# A helical minibinder against lactoylglutathione lyase

Our starting design was a 72-residue minibinder directed at lactoylglutathione lyase from Bacteroidota.

Target sequence: METVEFILYVSDQVLSTEFYEKLFNLTPSLNVPGMTEFNLSETVKLGLMPESGISNILCPVMPHPKIAHGIPRCELYLKLTNPADYLERGIQLGGKNISELQARDWGDIVGYIADLDGHVIAFAGNSNS

Starting binder sequence: GNVVEELKKLVPPEYQEAYTKQMGIAEKGGQVRKALLLYANFYDEEAKSLDPKENPKLRADLQRLAQAIRNQ

Folding the sequences together gives this model.
């Protein structure tokens, strides 16, 4: 396995592209109708795919992604040097504040937002000491 | 020649600004082939959305463009 891509199904590709560009201060490596891609690292990509496009493949065996209405089934867990900066930026960009940064039972300091479509993003850092 | 620039000659005027911007991103990102194939799909869908009685030339031009992309 050379590359992993996490693909988020989105209602508005343009708005989601702007959100993630500004959140990560990254330029896409691909941005055409049907797919926006960001390189989060050398081996990890984030993809943004319109719900309408992927439904042509998934339906009728799977329900249309639009009916999820923000039901959380997964999250992006991002281990970062400055998680507070990302959390604040995500909220400023219109993300929903779910939980402020705080120490969690598994040892990380973590805060949570939901993006424009309800995809959960965790911004995590190491506990001090 | 550069395939992105050669294909641009087939892109209808209404679509040229977006094509140029987005293919420039794909060139910098090393994703030209993937971007072109996604664009071929997009142009086919755009052509299908057009009334063949009201926009016959644009519809045909988009279909021709999608075919040209896939022949690369």
């Amino acid at each position: 396995m050379e590359t992993v891509e996490f693909i988020l199904y989105v209602s508005d590709q343009v708005l989601s592209t702007e959100f993630y560009e500004k959140l990560f201060n990254l330029t896409p490596s691909l941005n055409v109708p049907g797919m926006t891609e960001f390189n989060l690292s050398e081996t990890v990509k984030l993809g943004l795919m319109p719900e309408s496009g992927i439904s042509n493949i998934l339906c009728p065996v799977m329900p249309h992604p639009k009916i999820a209405h923000g039901i959380p089934r997964c999250e992006l867990y991002l281990k970062l040097t400055n998680p507070a900066d990302y959390l604040e930026r995500g909220i400023q960009l219109g993300g929903k504040n779910i939980s402020e940064l705080q120490a969690r039972d598994w040892g990380d300091i973590v805060g949570y937002i939901a993006d424009l479509d309800g995809h959960v993003i965790a911004f995590a850092g190491n506990s001090n000491s | 020649g550069n395939v992105v620039e050669e294909l641009k000659k087939l892109v209808p005027p209404e679509y040229q600004e977006a094509y140029t911007k987005q293919m420039g991103i794909a060139e910098k990102g090393g994703q030209v082939r993937k971007a072109l194939l996604l664009y071929a799909n997009f142009y086919d869908e755009e052509a299908k959305s057009l009334d063949p009685k009201e926009n016959p030339k644009l519809r045909a031009d988009l279909q021709r463009l999608a075919q040209a992309i896939r022949n690369q």

Every structure and effect described here was computed from a prediction of the complex, and none was measured.

The binder sat with two helices against a short stretch of the target's strand and loop. From helix 2, Gln22 lay against target Asn31 and Val32, and Ile25 against Leu30. From helix 3, Gln31 and Lys34 both touched target Leu30 and reached Glu37, by a hydrogen bond and a salt bridge respectively. Farther along, binder Leu38 and Tyr39 covered target Val32, while Tyr39 and Phe42 met Pro33.

Each variant was made from the best design so far, the current lead, and compared with it.

## Around the target's Leu30 and Glu37

We begin with Gln31Asn and Arg64Ala, which together improved predicted binding. The shorter Asn31 kept its contact with target Leu30 but exchanged the hydrogen bond to Glu37 for one to the backbone of Ser29. Position 64, on helix 4, had no lasting target contact either way. The new bond is a plausible cause, though neither substitution was tested alone. Both were carried forward.

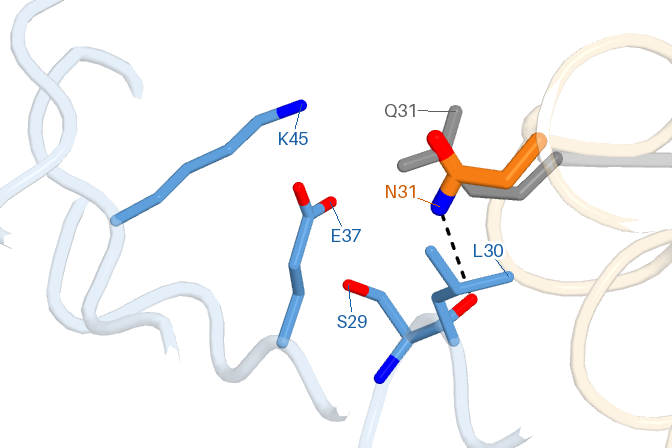
Gln31Asn near target Ser29, Leu30, Glu37 and Lys45, with the old side chain gray, the new one orange and target residues blue. Each close-up shows one of several predicted models, with close polar atoms joined by dashes; some don't hold up in repeat predictions, and the text doesn't count them.

With Lys34Val and Ala35Glu, predicted binding was far weaker, and the binder could not be placed reliably. In the current lead, Lys34 formed salt bridges with target Glu5 and Glu37, which valine cannot do, while Ala35 just grazed Leu30 and Val32. Either the lost positive charge or the added acid could have been responsible.

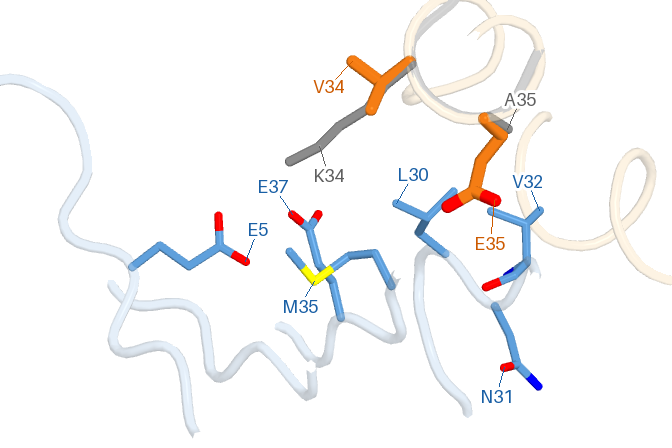
Lys34Val and Ala35Glu laid onto the earlier pose, near target Glu5, Leu30, Val32 and Glu37.

Ala35Gln alone was also predicted to bind far worse, again without a dependable pose. Glutamine is neutral, so charge was not needed to upset this position. Perhaps the space beside target Leu30 and Val32 had room for little more than alanine's methyl group.

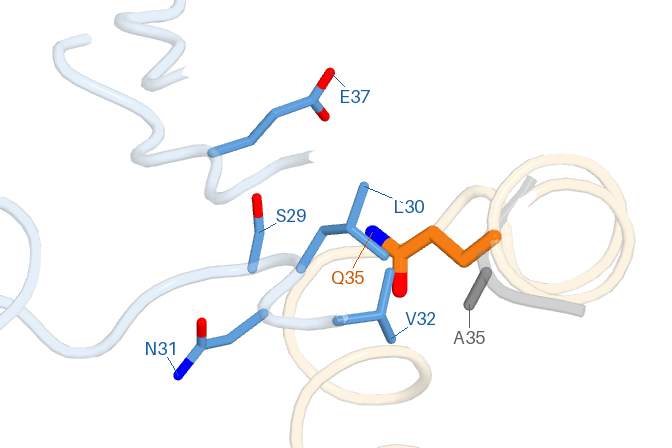
Ala35Gln laid onto the earlier pose, near target Leu30 and Val32.

Asn31Lys reduced predicted binding. Lysine touched target Ser29 and Leu30 and gained a salt bridge to Glu37, but it gave up the backbone hydrogen bond and came close to the target's similarly charged Lys45. Those costs apparently outweighed the new ion pair.

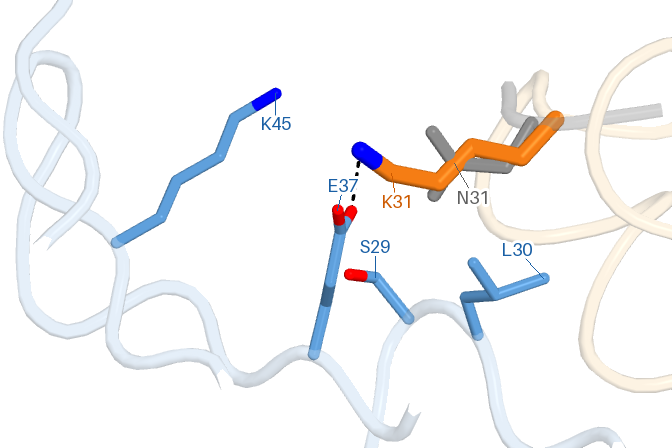
Asn31Lys among target Ser29, Leu30, Glu37 and Lys45.

## Along helix 3

Leu37Met with Phe42Tyr left predicted binding essentially unchanged, and the pair was not kept. Binder position 37 made no persistent target contact with either side chain. Tyr42 rested on target Pro33 as phenylalanine had, consistent with both offering an aromatic face to the proline ring.

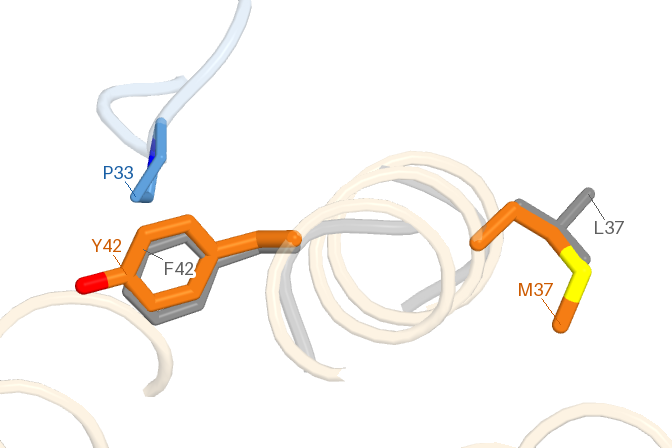
Phe42Tyr, from the variant also carrying Leu37Met, beside target Pro33.

Leu38Asn was predicted to weaken binding. Asparagine still touched target Val32, but a polar amide is probably a poor partner for that hydrocarbon side chain. Helix 2 was affected too: binder Gln22 lost its contact with Val32 and a hydrogen bond to the backbone of target Asn31, and Ile25 came away from Leu30.

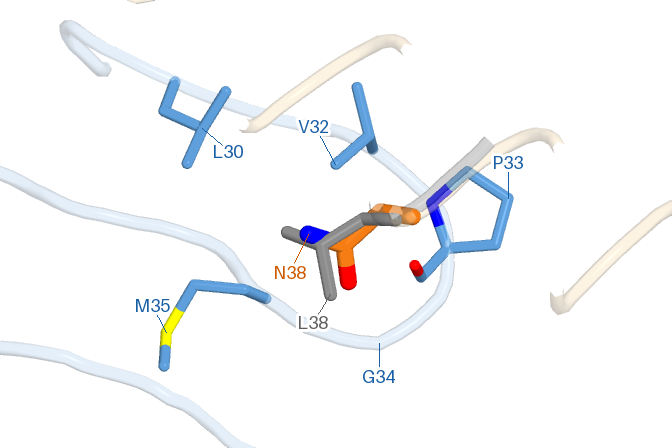
Leu38Asn beside target Val32 and its neighbors.

For Lys34Met, predicted binding was much weaker. Methionine preserved the packing on target Leu30 but could not replace the salt bridges to Glu5 and Glu37. With a similarly shaped side chain and no second substitution, this variant pointed to the positive charge as the lysine's main contribution.

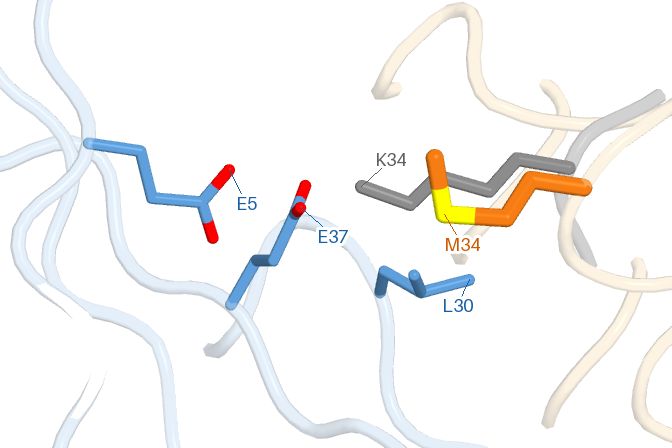
Lys34Met with target Glu5, Leu30 and Glu37.

Phe42Gln sharply reduced predicted binding and left the binder's placement uncertain. Both phenylalanine and tyrosine had covered target Pro33, and a flexible, polar glutamine presumably could not stand in for their flat rings.

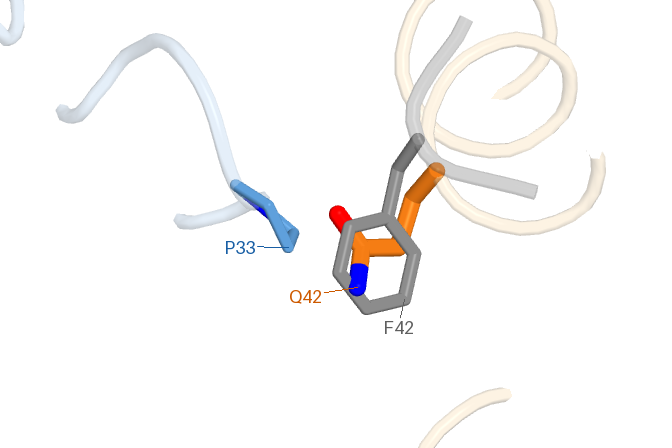
Phe42Gln near target Pro33.

## The two helices over Ser29 to Pro33

On helix 2, Gly29Asn was predicted to strengthen binding. Glycine had scarcely reached target Ser29, whereas asparagine packed against it. That added contact may explain the gain, even though binder Ile25 lost touch with target Leu30. This variant became the current lead.

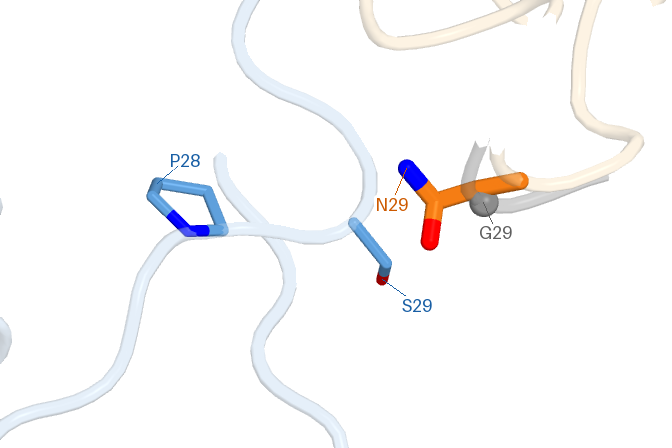
Gly29Asn next to target Pro28 and Ser29.

Tyr39Leu made predicted binding stronger, and it too was carried forward. Tyrosine had spanned target Val32 and Pro33, while leucine touched only Val32. Elsewhere, binder Ile25 regained target Leu30, and Gln22 stopped packing against target Asn31. A more compact hydrophobic residue may have let the helices settle more favorably.

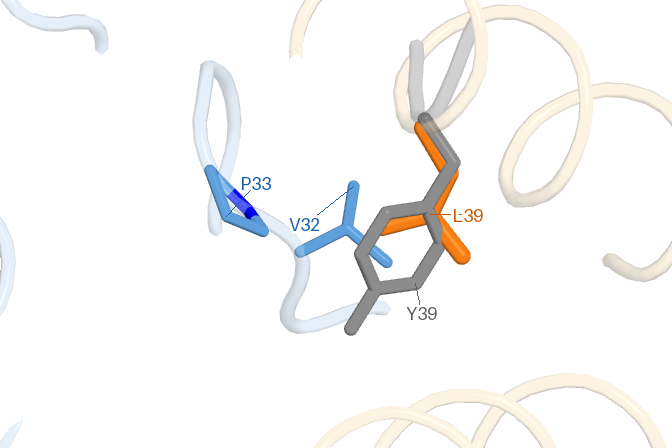
Tyr39Leu beside target Val32 and Pro33.

Ala35Gln, tried again in this new background, was once more predicted to bind far worse. Alanine still only brushed target Leu30 and Val32, and glutamine again gave no trustworthy pose. The substitutions at binder positions 29 and 39 had evidently not made room for it.

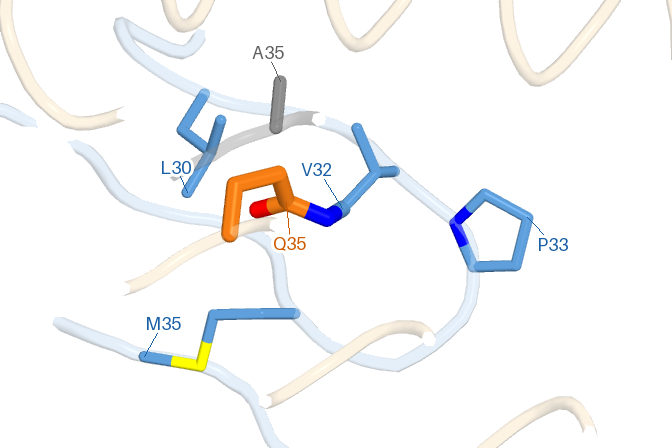
Ala35Gln near target Leu30, Val32, Pro33 and Met35.

Combining Ile25Val and Leu38Ile made no real difference to predicted binding, so the current lead stayed. Val25 touched target Ser29 and Leu30 just as isoleucine had, and Ile38 kept Val32 while adding Gly34. Both side chains remained branched and hydrophobic, which likely explains the tolerance.

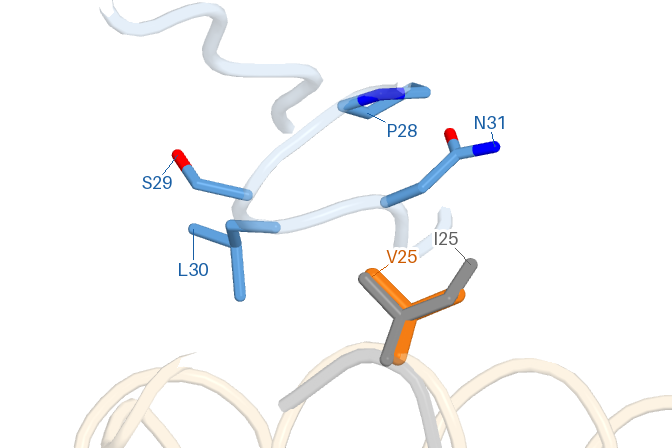
Ile25Val, from the variant also carrying Leu38Ile, near target Ser29 and Leu30.

## The surface around Val32

The Leu38Met variant was predicted to bind worse. Methionine reached beyond target Val32 to Gly34 and Met35, so the contacts alone do not explain the loss. One possibility is that a long, flexible chain fitted less snugly than leucine or isoleucine.

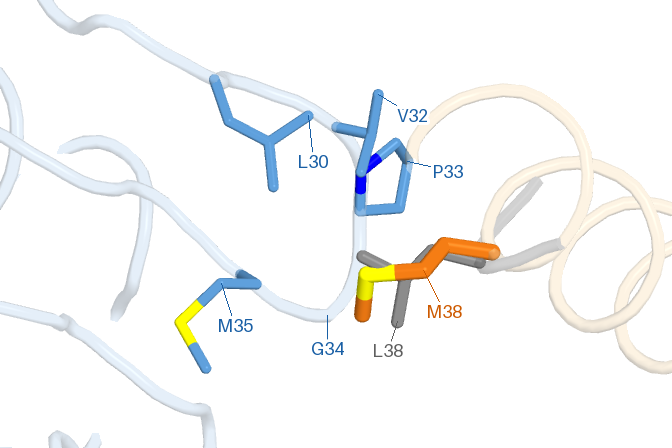
Leu38Met with target Val32, Gly34 and Met35.

Predicted binding dropped steeply with Ala35Phe. The ring packed against target Leu30 and Val32, which alanine had only skimmed, but binder Gln22 lost its contact with Val32. Since a hydrophobic replacement fared badly as well as the polar ones, size seemed the likeliest problem.

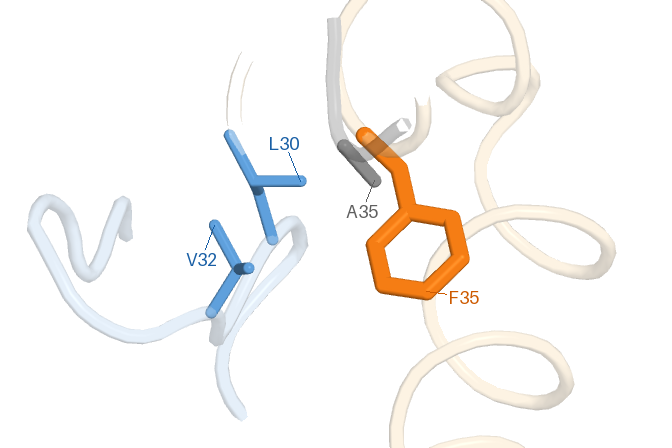
Ala35Phe against target Leu30 and Val32.

Leu39Glu gave weaker predicted binding. Glutamate still lay against target Val32, so the contact survived while its chemistry changed. Placing a carboxylate on a nonpolar surface probably cost favorable interactions with water and offered little in return.

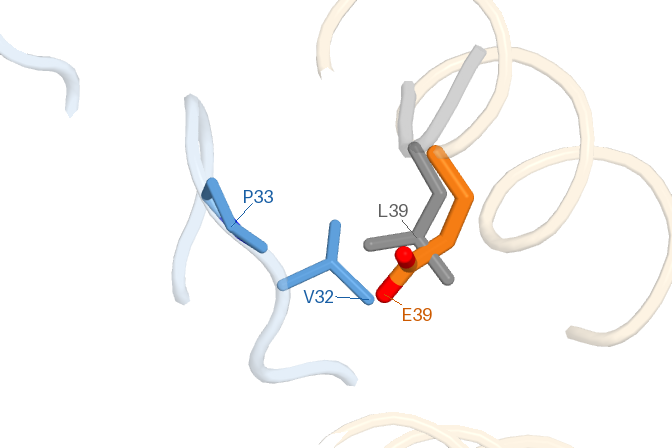
Leu39Glu beside target Val32 and Pro33.

Leu38Trp together with Leu39Trp greatly reduced predicted binding. Each leucine had touched only target Val32; Trp38 added Gly34, Met35 and Met49, and Trp39 added Pro33. Binder Gln22 regained target Asn31, but Ile25 lost Leu30, and Lys34 came close to the positive charge of target Lys45. The bulky rings may have shifted the binder, though their separate effects are unknown.

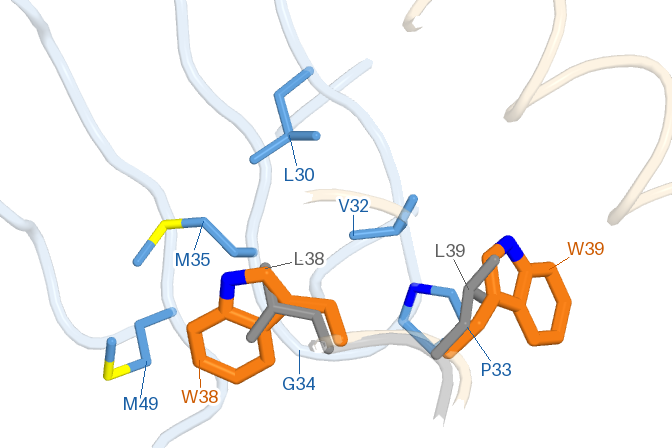
Leu38Trp and Leu39Trp with target Val32, Pro33, Gly34, Met35 and Met49.

## What this surface asks of a binder

The best design overall carried Gly29Asn, Gln31Asn, Tyr39Leu and Arg64Ala. It was predicted to bind far better than the starting design, with a well-defined modelled interface.

Final binder sequence: GNVVEELKKLVPPEYQEAYTKQMGIAEKNGNVRKALLLLANFYDEEAKSLDPKENPKLRADLQALAQAIRNQ

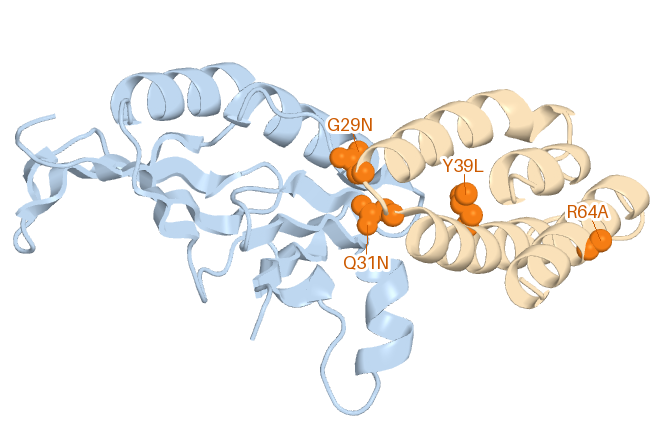
The final complex, with the target pale blue, the binder pale orange and side chains that differ from the start as orange spheres.

Near target Ser29, the predictions favor asparagine at binder positions 29 and 31, one packing against the serine and the other bonding to its backbone, although Asn31 was introduced alongside Arg64Ala. They strongly favor a positive charge at binder position 34, where lysine lay across target Leu30 and paired with Glu37.

Over the nonpolar surface, they favor a branched hydrophobic residue at binder position 25 against target Leu30, leucine or isoleucine at 38 and leucine at 39 against Val32, and an aromatic ring at 42 on Pro33. Binder Gln22 also rested on Val32 but was never varied.

They argue against enlarging the binder's Ala35, neutralizing its Lys34, placing a lysine at 31 near target Lys45, or putting polar residues at 38 and 42, an acid at 39 or paired tryptophans at 38 and 39. On this target, compact side chains with matching chemistry generally did better in the predictions than larger ones that touched more residues.